# Shaping an antibody Fv against a PqqD family protein

The target is a PqqD family protein from Hyphomicrobiales, possibly a single domain of it, and the site poses a mixed chemical problem. A strand carrying leucine and tyrosines lies beside a helix rich in both positive and negative charges. A binder must cover the nonpolar groups while replacing the water it strips from the polar ones. All structures and binding outcomes here come from computation, not measurement.

Target sequence: MDSAARIRQANNQVSCDLDEETVILHLENSLYYGTDRVGACIWEALRRPARIDDICAAVMERFEVDEDRCRADVAKFLDRLRAAGLLDVIA

Starting Fv: VH: QVQLQESGPGLVKPSETLSLTCAVSGYSGNPIFLGGWIRQPPGKGLEWIGSILGRSITTYNPSLKSRVTISVDTSKNQFSLKLSSVTAADTAVYYCAGISLSSFSLKNWGQGTLVTVSS VL: QSVLTQPPSVSAAPGQKVTISCSGSSSLTDKDGVSWYQQLPGTAPKRLIYDNYLRSSGIPDRFSGSKSGTSATLGITGLQTGDEADYYCGTSDSSDNIVFGGGTKLEIK

This is the structural model for those sequences.
Amino acid sequence: MDSAARIRQANNQVSCDLDEETVILHLENSLYYGTDRVGACIWEALRRPARIDDICAAVMERFEVDEDRCRADVAKFLDRLRAAGLLDVIA
Amino acid sequence: QVQLQESGPGLVKPSETLSLTCAVSGYSGNPIFLGGWIRQPPGKGLEWIGSILGRSITTYNPSLKSRVTISVDTSKNQFSLKLSSVTAADTAVYYCAGISLSSFSLKNWGQGTLVTVSS
Amino acid sequence: QSVLTQPPSVSAAPGQKVTISCSGSSSLTDKDGVSWYQQLPGTAPKRLIYDNYLRSSGIPDRFSGSKSGTSATLGITGLQTGDEADYYCGTSDSSDNIVFGGGTKLEIK
Repeated sequence: MDSAARIRQANNQVSCDLDEETVILHLENSLYYGTDRVGACIWEALRRPARIDDICAAVMERFEVDEDRCRADVAKFLDRLRAAGLLDVIA
Repeated sequence: QVQLQESGPGLVKPSETLSLTCAVSGYSGNPIFLGGWIRQPPGKGLEWIGSILGRSITTYNPSLKSRVTISVDTSKNQFSLKLSSVTAADTAVYYCAGISLSSFSLKNWGQGTLVTVSS
Repeated sequence: QSVLTQPPSVSAAPGQKVTISCSGSSSLTDKDGVSWYQQLPGTAPKRLIYDNYLRSSGIPDRFSGSKSGTSATLGITGLQTGDEADYYCGTSDSSDNIVFGGGTKLEIK
């Protein structure tokens, strides 16, 4: 994913938080997606358009992780969200 | 408080198809969570069978791939496993489990159902 | 094809501490974090730990996870007889296949 791209939560979903975890319902396919604490942090950062750097900053504020590991983990989760149809990419 | 429950026949004849469904309780409407199937032969370890990661994204254990189908029917709210051409080696407790999209770990496990393959 | 290796058994007395190891290749253990599952006799597995270190909701802090290099470790302190179980580590490979270790039987004497 291009590091300059802005990304946000797709429109066709609803989500709620439970115990610092997030459950996401995709409204078109009716599948529920569960996340854990780090995924919930990333998902919250995507409520508004964000770049990967912004998302990593939010994660590193809450979790003890170095920048290179954080970027790898964020990129991996974003790819999974995109494959699930849960991301919008904005130019 | 997501609770999962496997259902299906406990006895299957050799060469036939093992067929199980997974149901979710604790939420209205019987939602379908992305998840996987795992089995455990008596006295042995856990073996992952396959997972549904999206409507058209399914991964299967390569050793079982030729015989396994995992599917979601959103009109019936059903998450299902089919394993064809079974032998006695397929006798196991079968579990469904929810997958965390972020950690890719198995968050919530069903109680399991024993399927015996016998004549 | 990827393998996670665990000792087949460990034992300790009530109140003591035990560790259970899980080792694999760097390509396996470096992509996703290691998770740990407890299987009490006659029951389904329950996730204890995910992402190497993080406890699932409701898991007491006497259960802990760590990772050094390609080896992950589950630590259990203040052992209770109810901790007697099989313990499995797990992770995902580069193709999103889930891989389990062979399991470790914890005996409390």

Numbering runs sequentially along each chain rather than following an antibody scheme. Each trial is compared with the incumbent, the best design so far.

## The light chain and the charged helix

Trial 1 combines light-chain K31D and N52D, and predicted affinity increases. In CDR-L1, K31 hydrogen-bonds through its backbone to target K76 but holds a positive charge near target R80. The aspartate gives up that bond and sheds the repulsion, only grazing target D73 and K76. In CDR-L2, N52 merely brushes target R69, whereas D52 forms a salt bridge with it.

Acidic groups plausibly suit this arginine-bearing surface, although the gain cannot be assigned to either substitution alone. Both are carried forward.

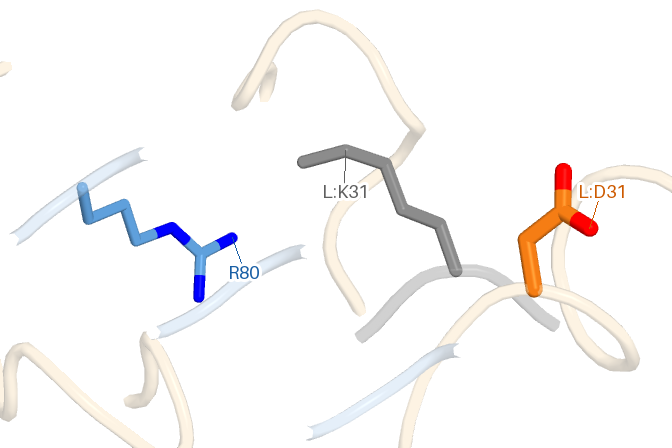
Light-chain K31D with target R80; in the close-ups, old side chains are gray, new ones orange and target residues blue. The close-ups each come from a single predicted structure, whose polar contacts are dashed; a bond that most other predictions lack is treated as absent in the text.

Trial 2 introduces light-chain D32Y and D52Y, giving a far poorer predicted binder. In the incumbent, these aspartates form salt bridges with target K76 and R69, respectively. The variant yields no reliable model of the complex, so its contacts are unknown. Trading small anions for bulky neutral rings may cost both charge pairing and fit. The aspartates stay.

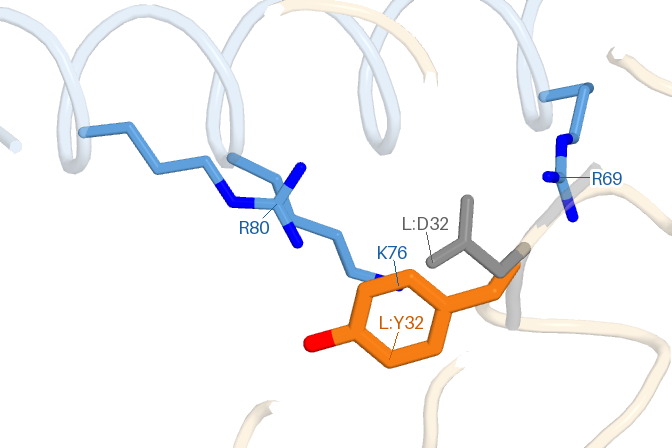
Light-chain D32Y with target R69, K76 and R80.

Trial 3, light-chain G33R, is predicted to be beneficial. This CDR-L1 glycine has only a marginal contact with target R69. Arginine lies against R69 and forms a salt bridge with target D73, while light-chain D51 gains a backbone hydrogen bond to R69 and light-chain D32 loses its bridge to target K76.

Filling the space and engaging D73 apparently outweigh the cost of bringing like charges together. This variant becomes the incumbent.

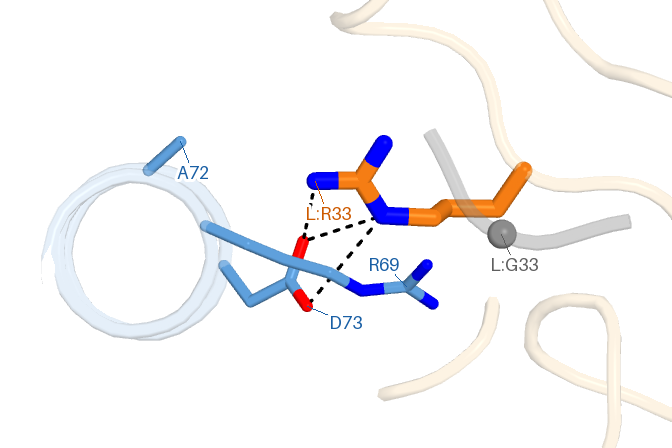
Light-chain G33R with target R69, A72 and D73.

## Around target D36 and the adjoining strand

Trial 4 makes heavy-chain S102R in CDR-H3, and predicted affinity decreases sharply. The serine hydrogen-bonds to the backbone of target D36 and rests against target F77. Arginine keeps the F77 contact, reaches target V38 and forms a salt bridge with D36, but the serine's hydrogen bond disappears. Heavy-chain L34, S100 and K107 also lose bonds to the target backbone.

The broad guanidinium group may be hard to accommodate without disturbing its neighbors, so a new salt bridge need not be a net gain. Serine is retained.

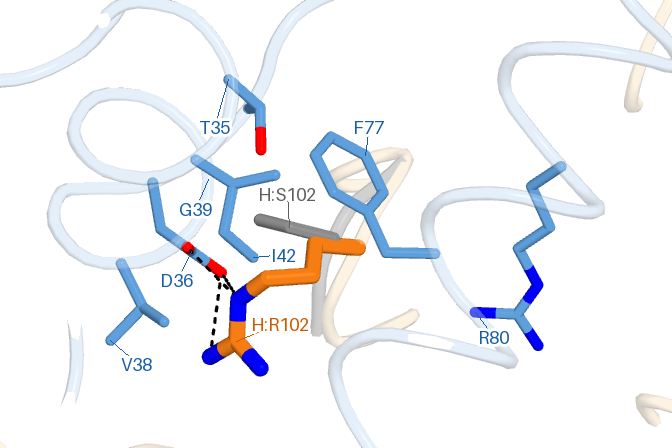
Heavy-chain S102R with target T35, D36, V38, G39, I42, F77 and R80.

In trial 5, heavy-chain S100V with light-chain Y53F is predicted to be harmful. S100, in CDR-H3, hydrogen-bonds to both the side chain and backbone of target D36; valine simply sits against target T35 and D36. Y53, in CDR-L2, bonds to the backbone of target E64; phenylalanine only skims that region.

Each substitution removes a hydroxyl, probably leaving polar target groups less well satisfied. Their separate costs are unknown, and neither is kept.

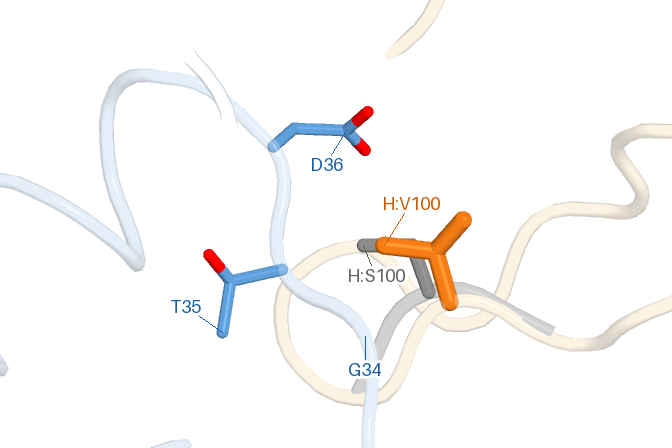
Heavy-chain S100V with target G34, T35 and D36.

Trial 6 pairs heavy-chain L34D with S100A, which is predicted to be strongly deleterious. L34, in CDR-H1, contacts target L31 and Y33 and pairs its backbone with target Y32, while S100 bonds to target D36. The variant cannot be placed on the target with confidence. Putting a carboxylate against nonpolar side chains could be costly, as could deleting the serine hydroxyl. The incumbent stands.

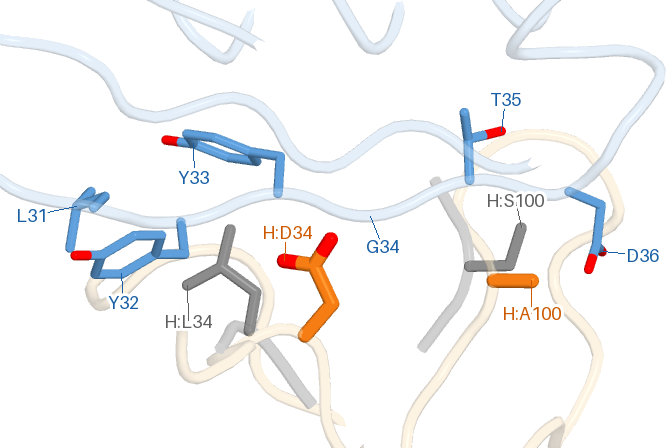
Heavy-chain L34D and S100A with the target segment from L31 to D36.

Trial 7 changes one framework residue, light-chain Y50R, and produces a much poorer predicted binder. The tyrosine lies against target D36, so a positive charge might seem a natural replacement, yet no trustworthy binding arrangement emerges. The ring may provide a shape that flexible arginine cannot, or nearby target R37 may repel the new charge. Tyrosine remains.

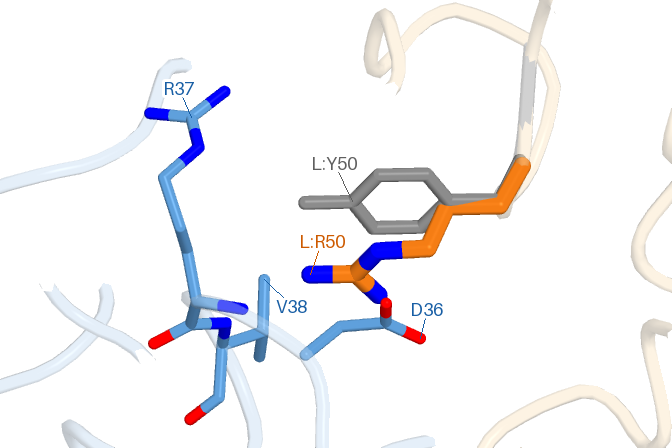
Light-chain Y50R, laid onto the earlier design's pose, with target D36, R37 and V38.

With trial 8, heavy-chain F33G, predicted affinity increases. The CDR-H1 phenylalanine contacts target V23 and Y32. Glycine instead forms a backbone-to-backbone hydrogen bond with Y32, and heavy-chain I32 gives up its own. The surroundings reorganize too: heavy-chain framework residues V2 and V24 now meet target Y32, and heavy-chain N30 reaches target L25.

Removing the ring seems to let the loop settle differently along the strand, with other residues covering the tyrosine. A side chain can make contacts and still obstruct a better arrangement. F33G joins the incumbent.

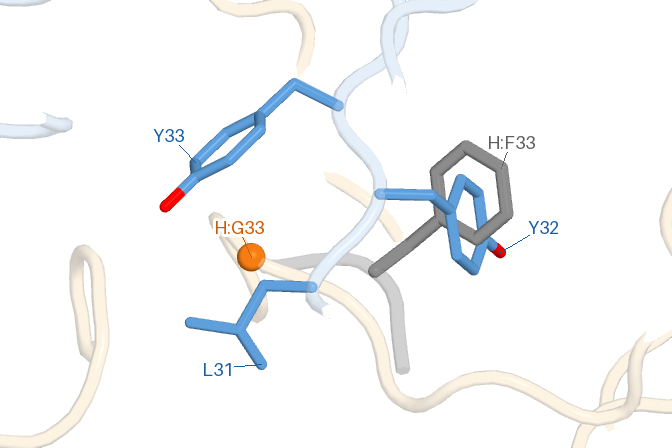
Heavy-chain F33G, with the old binder laid onto the new pose, beside target L31, Y32 and Y33.

## CDR-L2 and CDR-L1

Trial 9, light-chain R55V, is predicted to be neutral. The CDR-L2 arginine makes only glancing contact with target R37. With valine, the backbone at this position hydrogen-bonds to R37, while heavy-chain N30 loses its packing against target S30. The side chain here probably contributes little, and the incumbent is unchanged.

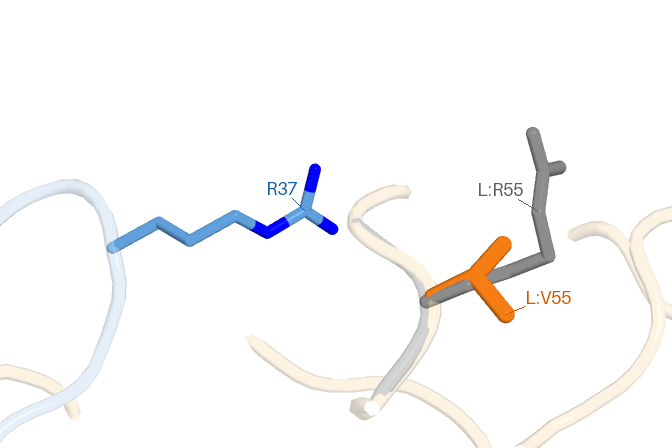
Light-chain R55V with target R37.

Trial 10 tests light-chain R33W and leaves predicted affinity about the same. Tryptophan replaces the salt bridge to target D73 with a hydrogen bond, removes the like-charge pairing with target R69, and spreads across target V65, R69 and D73.

Arginine and tryptophan both offer a large surface and an NH donor. Those shared features, more than positive charge, may explain the predicted advantage over glycine. Arginine stays in place.

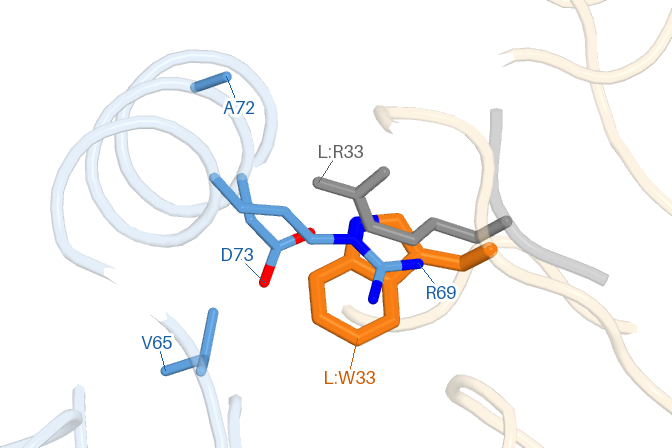
Light-chain R33W with target V65, R69, A72 and D73.

## The heavy-chain loops along the strand and helix

Trial 11 combines heavy-chain S100N and F104V in CDR-H3 and is predicted to be very harmful. Asparagine preserves the serine's hydrogen bond to target D36, adds one to the backbone of target T35 and presses against target G34 through D36. Valine, however, scarcely reaches target R80, which the phenylalanine lies against. The contacts from heavy-chain V2 and V24 to target Y32 also vanish.

An aromatic face is a good partner for arginine, so its loss may matter, but crowding by asparagine could contribute as well. Neither substitution is adopted.

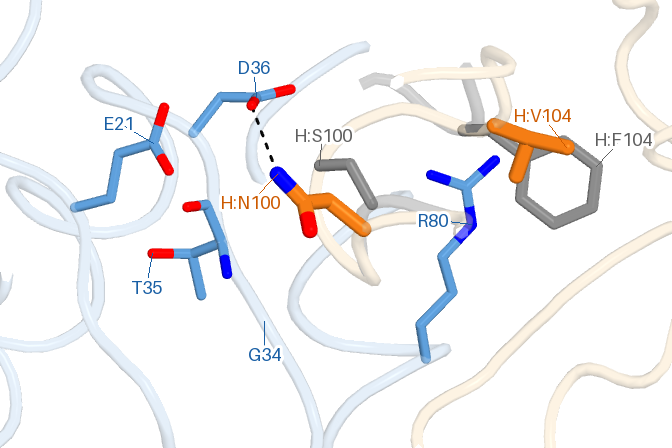
Heavy-chain S100N and F104V with target E21, G34, T35, D36 and R80.

Heavy-chain S102K, in trial 12, is predicted to be harmless, though no improvement. Lysine loses the serine's bond to the target D36 backbone but keeps the contact with target F77, extends past target V38 and G39, and forms a salt bridge with target D73.

Since lysine is tolerated, neither length nor positive charge alone explains the arginine result in trial 4. The slimmer lysine tip may reach D73 more easily, although the comparison is imperfect because heavy-chain F33G has since been added. The incumbent keeps serine.

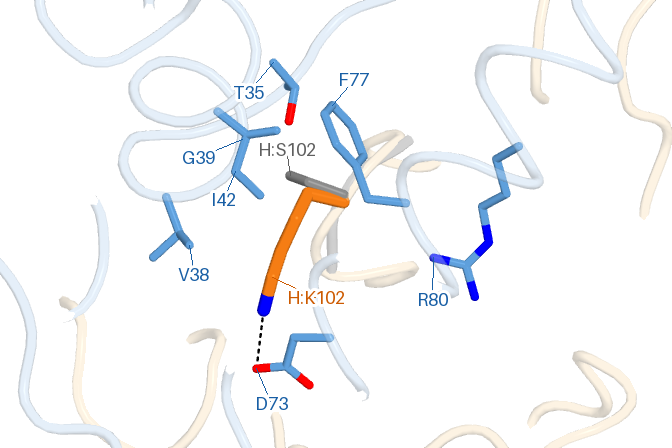
Heavy-chain S102K with target T35, V38, G39, I42, D73, F77 and R80.

Trial 13, heavy-chain P31A in CDR-H1, has an essentially neutral predicted effect. Proline touches target L31 and pairs its backbone with target Y32. Alanine loses the L31 contact, retains the pairing and, having the backbone NH that proline lacks, also bonds to target S30. Heavy-chain N30 meanwhile loses its bond to S30. These exchanges appear to cancel, and proline is kept.

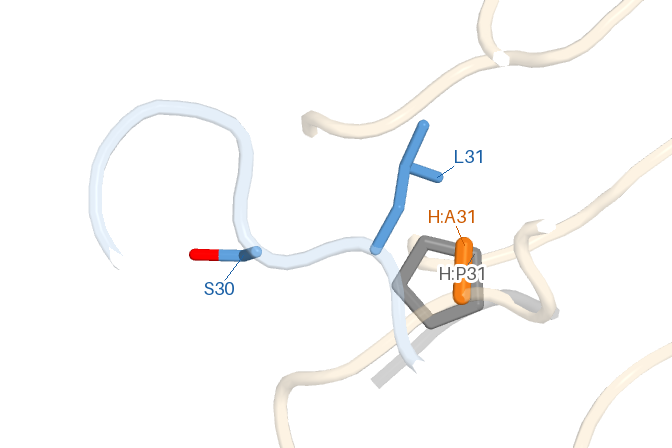
Heavy-chain P31A with target S30 and L31.

Trial 14 puts tryptophan at the same position, heavy-chain P31W, and predicted affinity decreases. Like proline, it contacts target L31 and bonds to the target Y32 backbone, so its direct contacts do not explain the drop. Elsewhere, heavy-chain T74 loses target L31, heavy-chain N30 loses its bond to target S30, and light-chain Y50 loses a bond to target R37. The bulky ring may displace its neighbors in a way alanine does not. It is discarded.

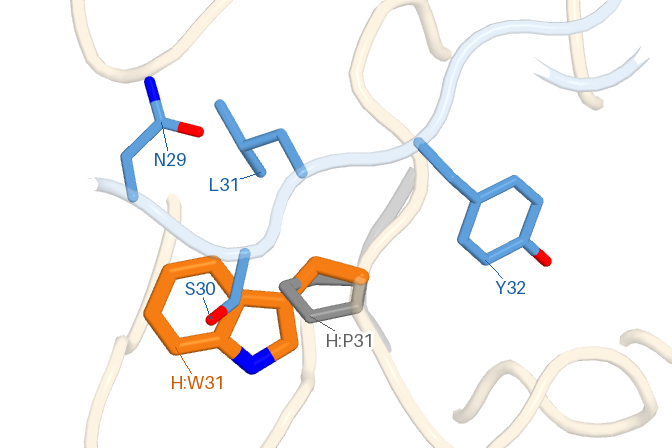
Heavy-chain P31W with target N29, S30, L31 and Y32.

Trial 15, heavy-chain L101F in CDR-H3, is predicted to be deleterious. Leucine nestles among target Y33, F77, R80 and L81, with backbone hydrogen bonds to target G34 and R80. Phenylalanine keeps all of these and reaches target A84, while heavy-chain S102 loses its backbone bond to R80. The contacts offer little explanation, though a rigid ring may fit this hollow less comfortably. Leucine remains.

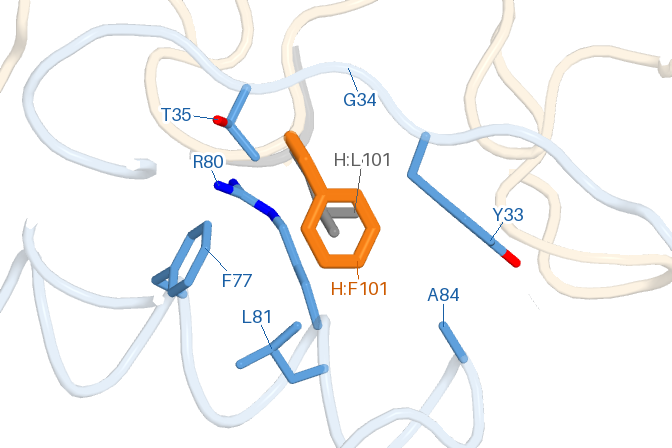
Heavy-chain L101F with target Y33, G34, T35, F77, R80, L81 and A84.

## The assembled interface

The best design overall is the incumbent from trial 8, carrying light-chain K31D, G33R and N52D and heavy-chain F33G. It is a far better predicted binder than the starting Fv, and its interface is modelled with confidence.

Final Fv: VH: QVQLQESGPGLVKPSETLSLTCAVSGYSGNPIGLGGWIRQPPGKGLEWIGSILGRSITTYNPSLKSRVTISVDTSKNQFSLKLSSVTAADTAVYYCAGISLSSFSLKNWGQGTLVTVSS VL: QSVLTQPPSVSAAPGQKVTISCSGSSSLTDDDRVSWYQQLPGTAPKRLIYDDYLRSSGIPDRFSGSKSGTSATLGITGLQTGDEADYYCGTSDSSDNIVFGGGTKLEIK

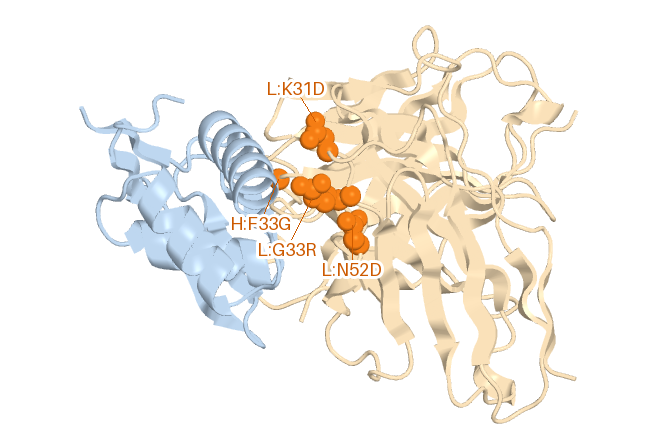
The whole final complex, with the target in pale blue, the binder in pale orange and side chains that differ from the start as orange spheres.

Along the target strand, the predictions favor backbone pairing with Y32, supported by glycine at heavy-chain 33 and a compact proline or alanine at heavy-chain 31. In CDR-H3, they favor leucine at heavy-chain 101 against target Y33, F77 and L81, and serine or lysine at heavy-chain 102. Target D36 is served by heavy-chain S100 and S103 and light-chain R47 and Y50, while heavy-chain F104 covers target R80. The evidence for S100 and F104 comes only from paired substitutions.

On the charged helix, the predictions favor aspartates at light-chain 31 and 52, introduced together, with the latter bridging to target R69. Light-chain 33 suits a large hydrogen-bond donor, arginine or tryptophan, that reaches target D73.

They disfavor extra aromatic bulk at heavy-chain 31 and 101, arginine at heavy-chain 102 or light-chain 50, and combinations that strip away the hydroxyls or carboxylates pairing with the target's polar groups.